Engineer: The target is a dienelactone hydrolase domain-containing protein from Pentapetalae, possibly just one domain of it: MAVEFAKPVIHGLQEKGISKIGAAGLCWGAKVVVELAKDADIQVAALLHPTFVTLDDIKGVKVPVVILGAEFDKISPPELVKQFEAALQAKPEVDHFVKMFPGVSHGWTVRYRDEDVTAVKSAQEAHQDLVDWFGKCLQTAHSAL

The starting design is a 78-residue minibinder: MPYLLLWLRFPSPGPRLTLALLPRRGQSPADAGYVLMIAKPQEDDYEEEGEIEEGPDSEGFSEEEKERARRFMRSLVQ

Predicted structure:
């Protein structure tokens, strides 16, 4: 699994003294990130229009996680994303934020036409949500305690 | 609170790995938050416009601050 490519990078950063490390996974990358989130190798996670992420994966997350889903996602449809949110709501120790973006499809954060103003605005909103999430979580993260 | 948002792609034979740096003004790059962006190898149909861009606050950073942050980030891949 591609986790074996990401872990050395994370461990290398830690060896160089970097203690505030998050990860964001796009589509297939979300599966890699959710696996990292089970091991606490990272301190905060973001899953964007996830692919291959299961309810059991979400139940195993040990760090703060944001999930950004698309209304018209056939891979992780709104029904599944709502199940992810419910599972996270049952975990009071895990801070979370789940947001559904109307009018967009799987992959919208990286796959949109410039002339599609709605898609562009939705992608920019998702980017700002990520910056806000990681900025908040990494500024106060003490997960090693 | 403004962040200097920089990114650097890690070499990888498999997944696309991009490292993003989120320092605030005056914050040492060593104390900043880092985000590893993970995606499929490059077969996306989308433009690079979806990359993490500098926020409006990047205009408030001196070139010396930016170069120090870039140099620190490059040292992380060596």

Where does it sit?

Analyst: The binder's third strand pairs with the target through backbone hydrogen bonds, from binder Y34, L36 and I38 to target K20, G22, A24 and L26. Binder side chains rest against the largely hydrophobic helices around this pairing. All structures and outcomes here come from computation, not experiment. Each design is compared with the template, the best design so far.

Engineer: What does Y34F do?

Analyst: It is less likely to bind, by the model. Y34 lies against target I18 and pairs with K20 and G22, whereas the mutant cannot be placed reliably. Only a hydroxyl is removed, and the contacts don't show why it matters.

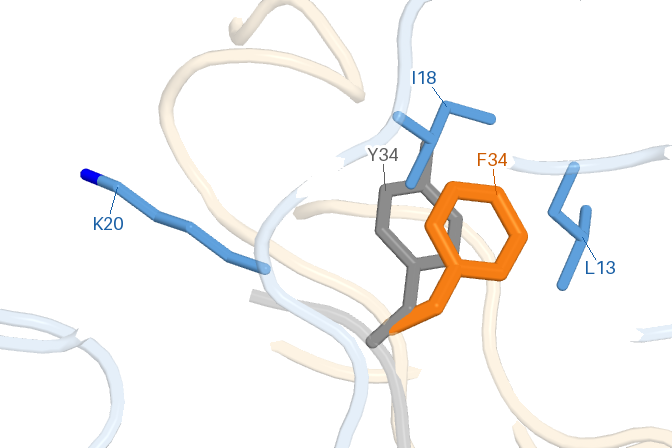
Y34F near target L13, I18 and K20, with the old side chain gray, the new one orange and target residues blue. Only one of the repeated predictions is pictured each time, with dashes for its possible hydrogen bonds; the text follows the consensus of the predictions, so the two can differ.

Engineer: And K40P?

Analyst: It is predicted to bind more tightly and becomes the template. In the loop after the third strand, lysine met target W28. Proline meets both C27 and W28, while binder L36 gains target A6. The rigid ring may steady the strand's end.

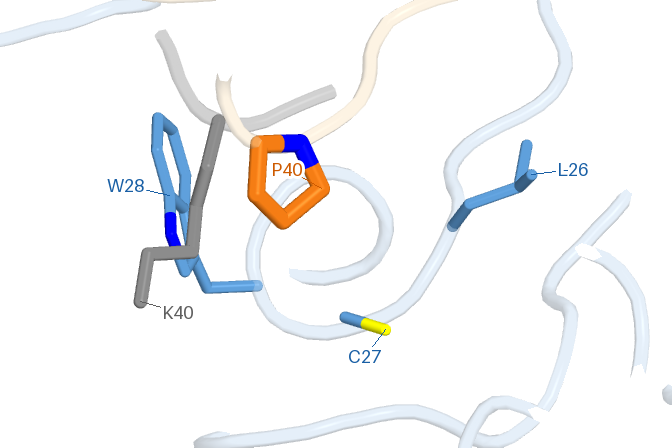
K40P beside target L26, C27 and W28.

Engineer: What about reversing a charge with R24E?

Analyst: Predicted binding is about the same, so R24 stays. Either loop residue leans on target Q139, though binder Y3 loses its contact there. The sign of the charge seems to matter little.

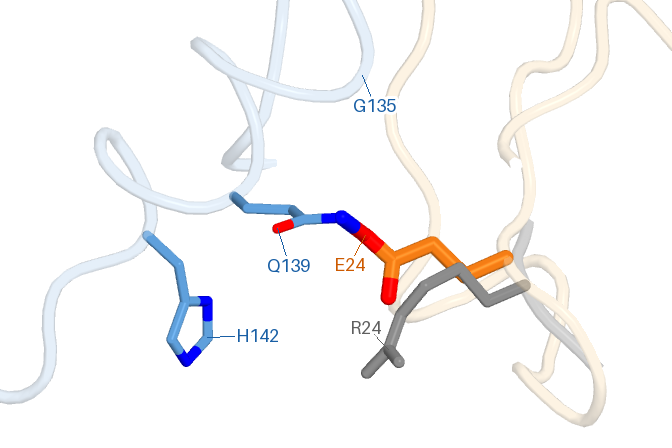
R24E with target G135, Q139 and H142.

Engineer: How do A32Q and Y34H fare together?

Analyst: This design is far less likely to bind, by the model. Binder A32 only grazed target K20, while Y34 covered I18, and now no dependable arrangement emerges. Smaller, more polar histidine may suit I18 poorly, but either mutation could be responsible.

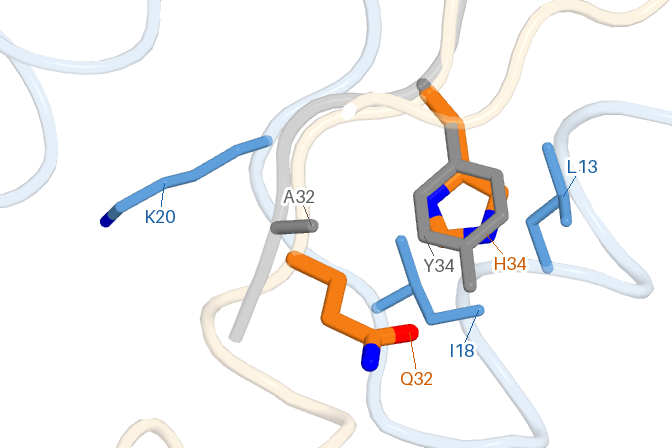
Y34H and A32Q near target L13, I18 and K20.

Engineer: What happens with F10L?

Analyst: It is predicted to bind far more tightly, and the template takes it on. Both side chains reach from a loop to target V9. Leucine may fit there more comfortably than a bulky ring, although the unchanged contact doesn't explain so large a gain.

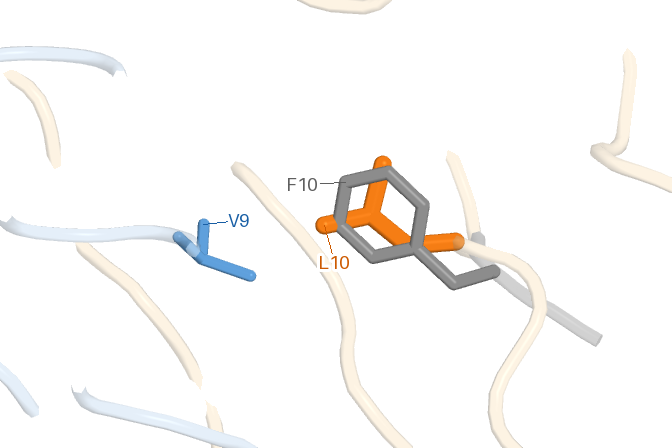
F10L beside target V9.

Engineer: And G14V with I38W?

Analyst: The pair is predicted to bind far more weakly. Binder I38 fitted against target G29, V32 and V33. Tryptophan keeps the backbone bonds but trades V33 for target A6, A23 and L36. Binder position 14 shifts its light touch from target F5 to W28. Despite gains along the third strand, binder L10 loses target V9, and P15 and L17 lose target F5. Added bulk may displace that region, though the mutations aren't separated.

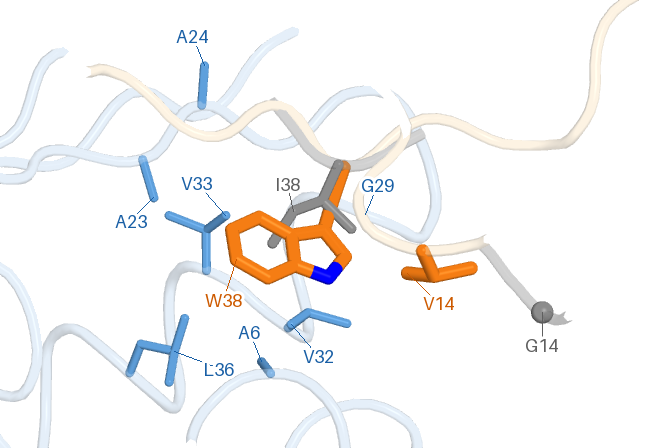
I38W and G14V with target A6, A23, A24, G29, V32, V33 and L36.

Engineer: What does W7Y change?

Analyst: It is about as likely to bind, by the model, so the template stands. On the first strand, tryptophan had no lasting contact, while tyrosine hydrogen-bonds to target H127. Binder Y3 and L5 also gain target V131, and P56 reaches H127, without a clear net benefit.

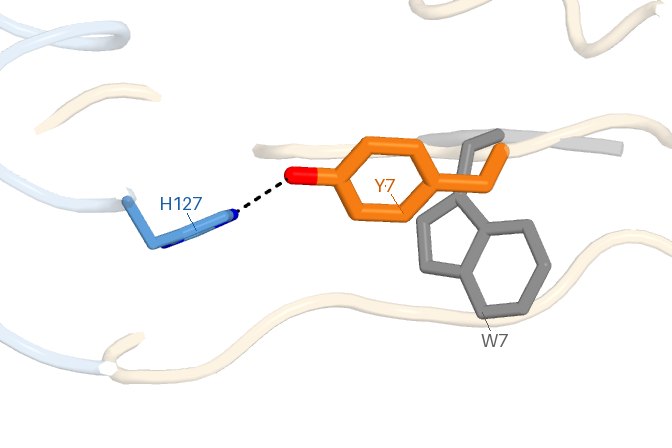
W7Y beside target H127.

Engineer: How about Y34L plus I38Y?

Analyst: That design is predicted to bind far more weakly, and it sits differently. Binder position 34 now pairs with target L26 instead of K20 and G22. Position 38 leaves target A24 and L26 for G22, its ring against F134 and L138. The original side chains may help set the strand's orientation.

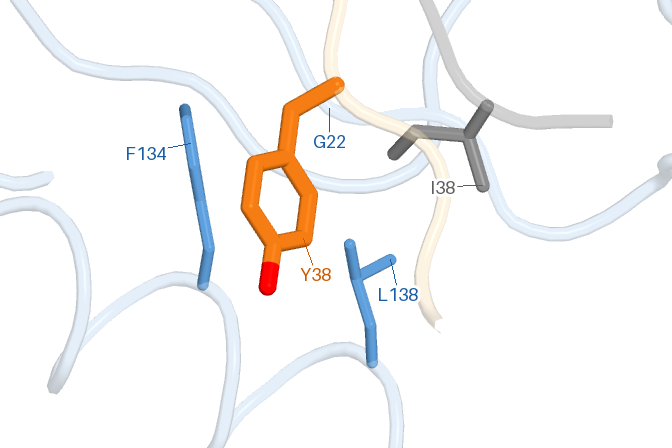
I38Y with target G22, F134 and L138, the old binder laid onto the new pose.

Engineer: And F72M, in the binder's helix?

Analyst: It is predicted to bind more weakly. Methionine retains the contact with target I18, but binder L36 loses target I10. A flexible chain may support this hydrophobic patch less well than a ring.

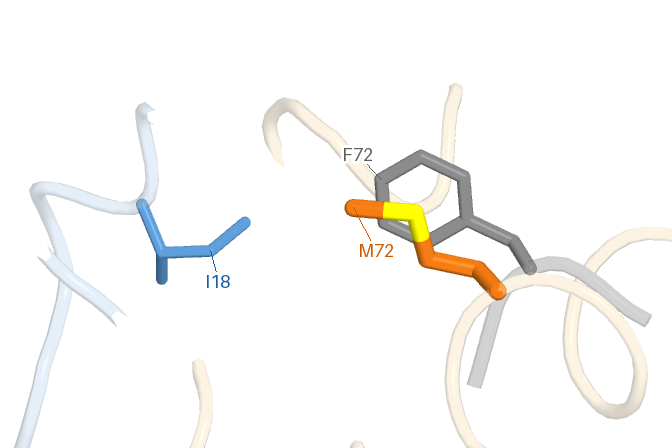
F72M beside target I18.

Engineer: What comes of L17Y?

Analyst: By the model, it is far less likely to bind. Leucine on the second strand touched target F5, but tyrosine finds no stable partner. Binder L10, P15 and L19 lose target V9, F5 and L13, respectively. New contacts with target H127, V131 and Q139 don't compensate, suggesting that the larger, more polar ring disturbs a more valuable surface.

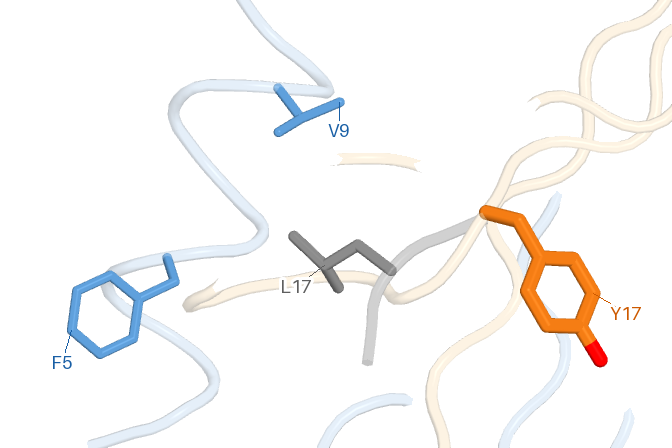
L17Y near target F5 and V9.

Engineer: What if W7Y comes with M1Q?

Analyst: The pair is predicted to bind more tightly, and both enter the template. Y7 again bonds to target H127, binder Y3 and L5 gain V131, and binder R24 hydrogen-bonds to Q139. Since W7Y alone was neutral, M1Q appears to contribute, perhaps only in combination. Neither residue at position 1 holds a target contact, so the reason is unclear.

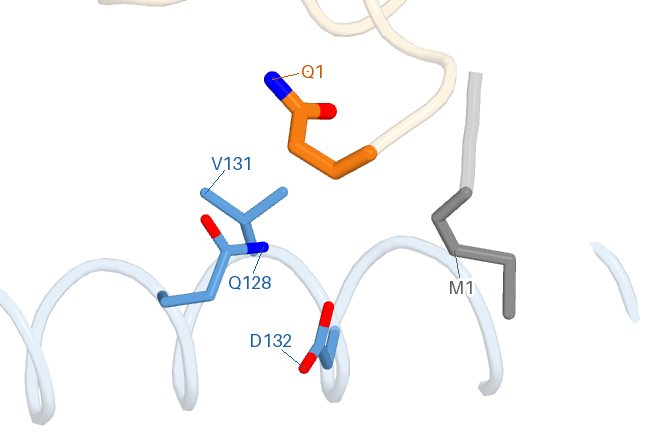
M1Q with target Q128, V131 and D132.

Engineer: And Q27Y?

Analyst: It is predicted to bind far more weakly. The loop glutamine brushed target K20 and Q139. Tyrosine keeps neither, and binder R24 loses its hydrogen bond to Q139. Glutamine may help position this polar loop.

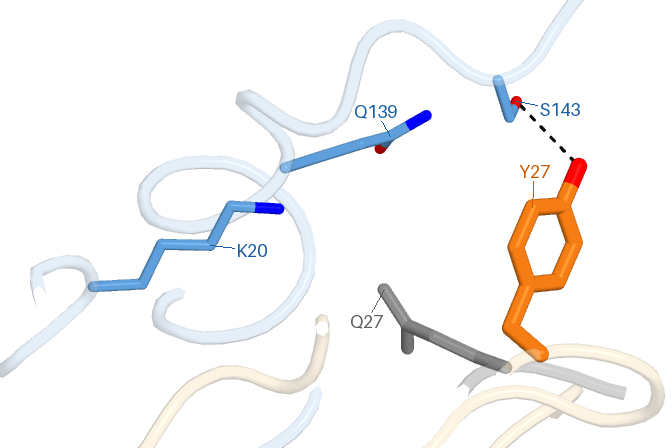
Q27Y near target K20, Q139 and S143.

Engineer: How does P15F do alongside Y34F?

Analyst: This design is less likely to bind, by the model. Binder F15 still meets target A2, F5 and W28, and F34 keeps tyrosine's contacts. Elsewhere, target L26 and V110 gain contacts, but binder L17, L19 and I38 lose target F5, L13 and V33. Y34F alone was unfavorable earlier, so P15F need not be the cause.

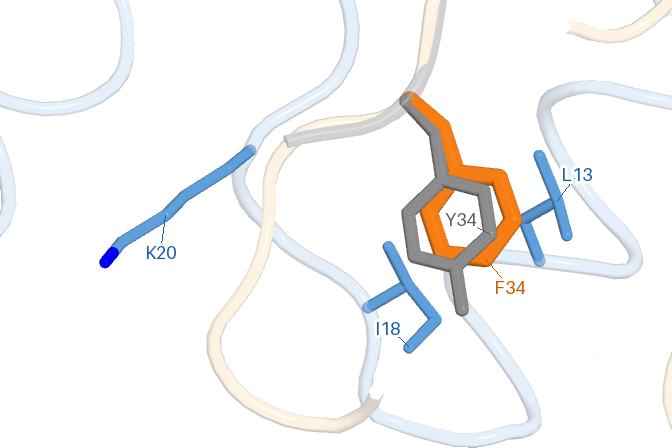
Y34F with target L13, I18 and K20.

Engineer: What about L22R?

Analyst: It is predicted to bind far more weakly. Leucine on the second strand skimmed target V131 and F134. Arginine presses against both and bonds to the V131 backbone, but binder R24 lets go of target Q139. Placing a charge against hydrophobic residues probably costs more than the new bond returns.

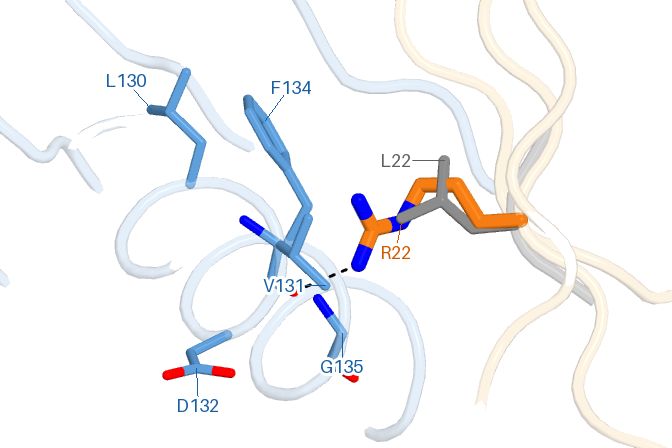
L22R with target L130, V131, D132, F134 and G135.

Engineer: And L5T with P23M?

Analyst: Together they are predicted to bind more tightly, giving a new template. Threonine keeps leucine's contact with target V131. Methionine lightly reaches target Q139, where proline had no regular contact, and binder L22 settles onto F134. Removing proline may relax the second strand, but neither mutation can be credited alone.

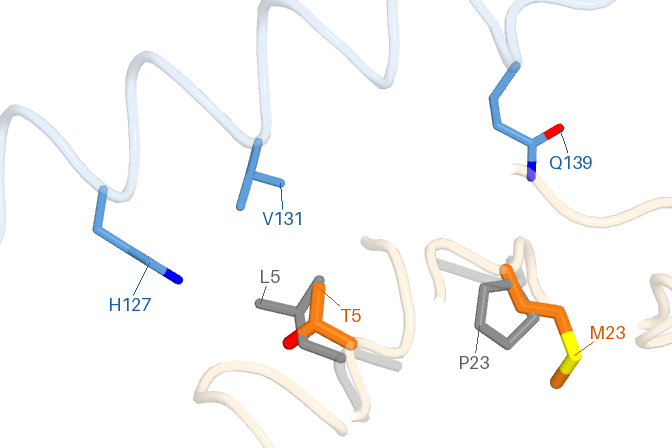
L5T and P23M near target H127, V131 and Q139.

Engineer: What do D31E and A32W do?

Analyst: They make the design less likely to bind, by the model. Binder D31's backbone hydrogen bond to target K20 gives way to glancing contacts, and tryptophan, like alanine, only grazes K20 and Q139. Binder L19, R24 and F72 lose packing against target L13, Q139 and I18. The larger residues may distort the loop leading into the third strand.

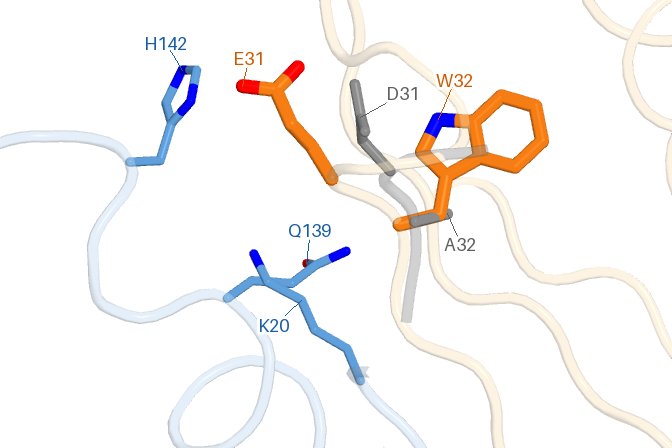
D31E and A32W with target K20, Q139 and H142.

Engineer: And D31S with L36R?

Analyst: By the model, this design is far less likely to bind, and its placement is uncertain. Binder D31 bonded to target K20, while L36 nestled among target A6, V9 and I10. Arginine would plausibly bury a charge there, though D31S may share the blame.

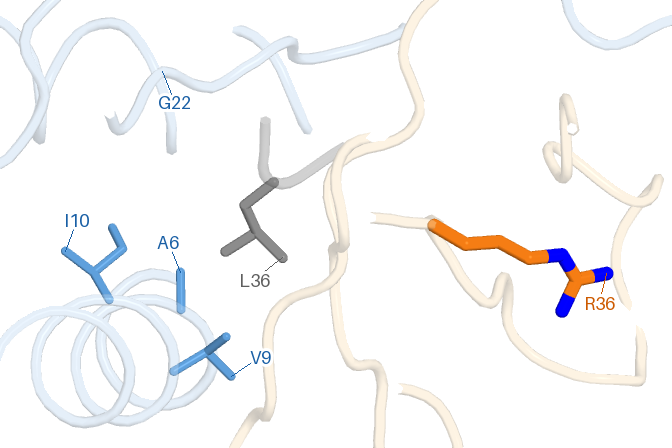
L36R with target A6, V9, I10 and G22, the variant laid onto the earlier design's pose.

Engineer: What does Q42S do?

Analyst: Predicted binding is essentially unchanged, and Q42 stays. The loop glutamine scarcely reached target V110 and serine has no consistent contact, so little seems at stake.

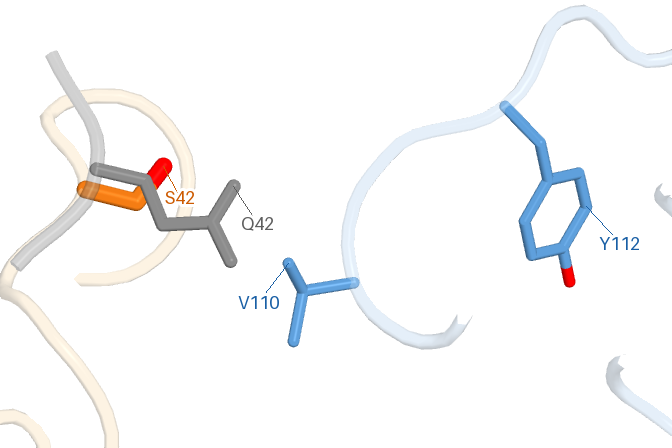
Q42S near target V110 and Y112.

Engineer: Which design is best overall?

Analyst: The one carrying M1Q, L5T, W7Y, F10L, P23M and K40P, which has a confidently modelled interface and is predicted to bind far more tightly than the start: QPYLTLYLRLPSPGPRLTLALLMRRGQSPADAGYVLMIAPPQEDDYEEEGEIEEGPDSEGFSEEEKERARRFMRSLVQ

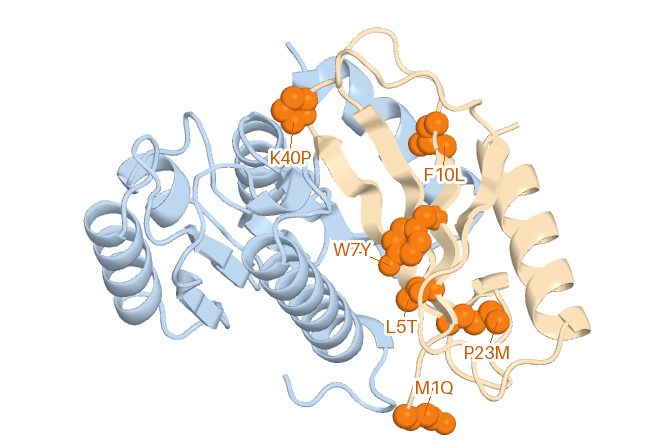
The final complex, target pale blue and binder pale orange, with side chains that differ from the start as orange spheres.

Engineer: So what does this target want from a binder?

Analyst: The predictions favor a strand paired along target K20 to L26, with tyrosine at binder position 34, leucine at 36 and isoleucine at 38, followed by proline at 40 against target C27 and W28. They favor binder leucines at 10, 17 and 19 against target V9, F5 and L13, and phenylalanine at 72 against I18. At the polar edge, they favor keeping binder Q27 and D31 near target Q139 and K20.

They disfavor arginine at binder position 22 and tyrosine at 17 or 27. Paired mutations also caution against charge at 36 and large rings at 38. Extra contacts are no assurance of tighter predicted binding, especially when packing against the target helix bearing F5, V9 and L13 is lost.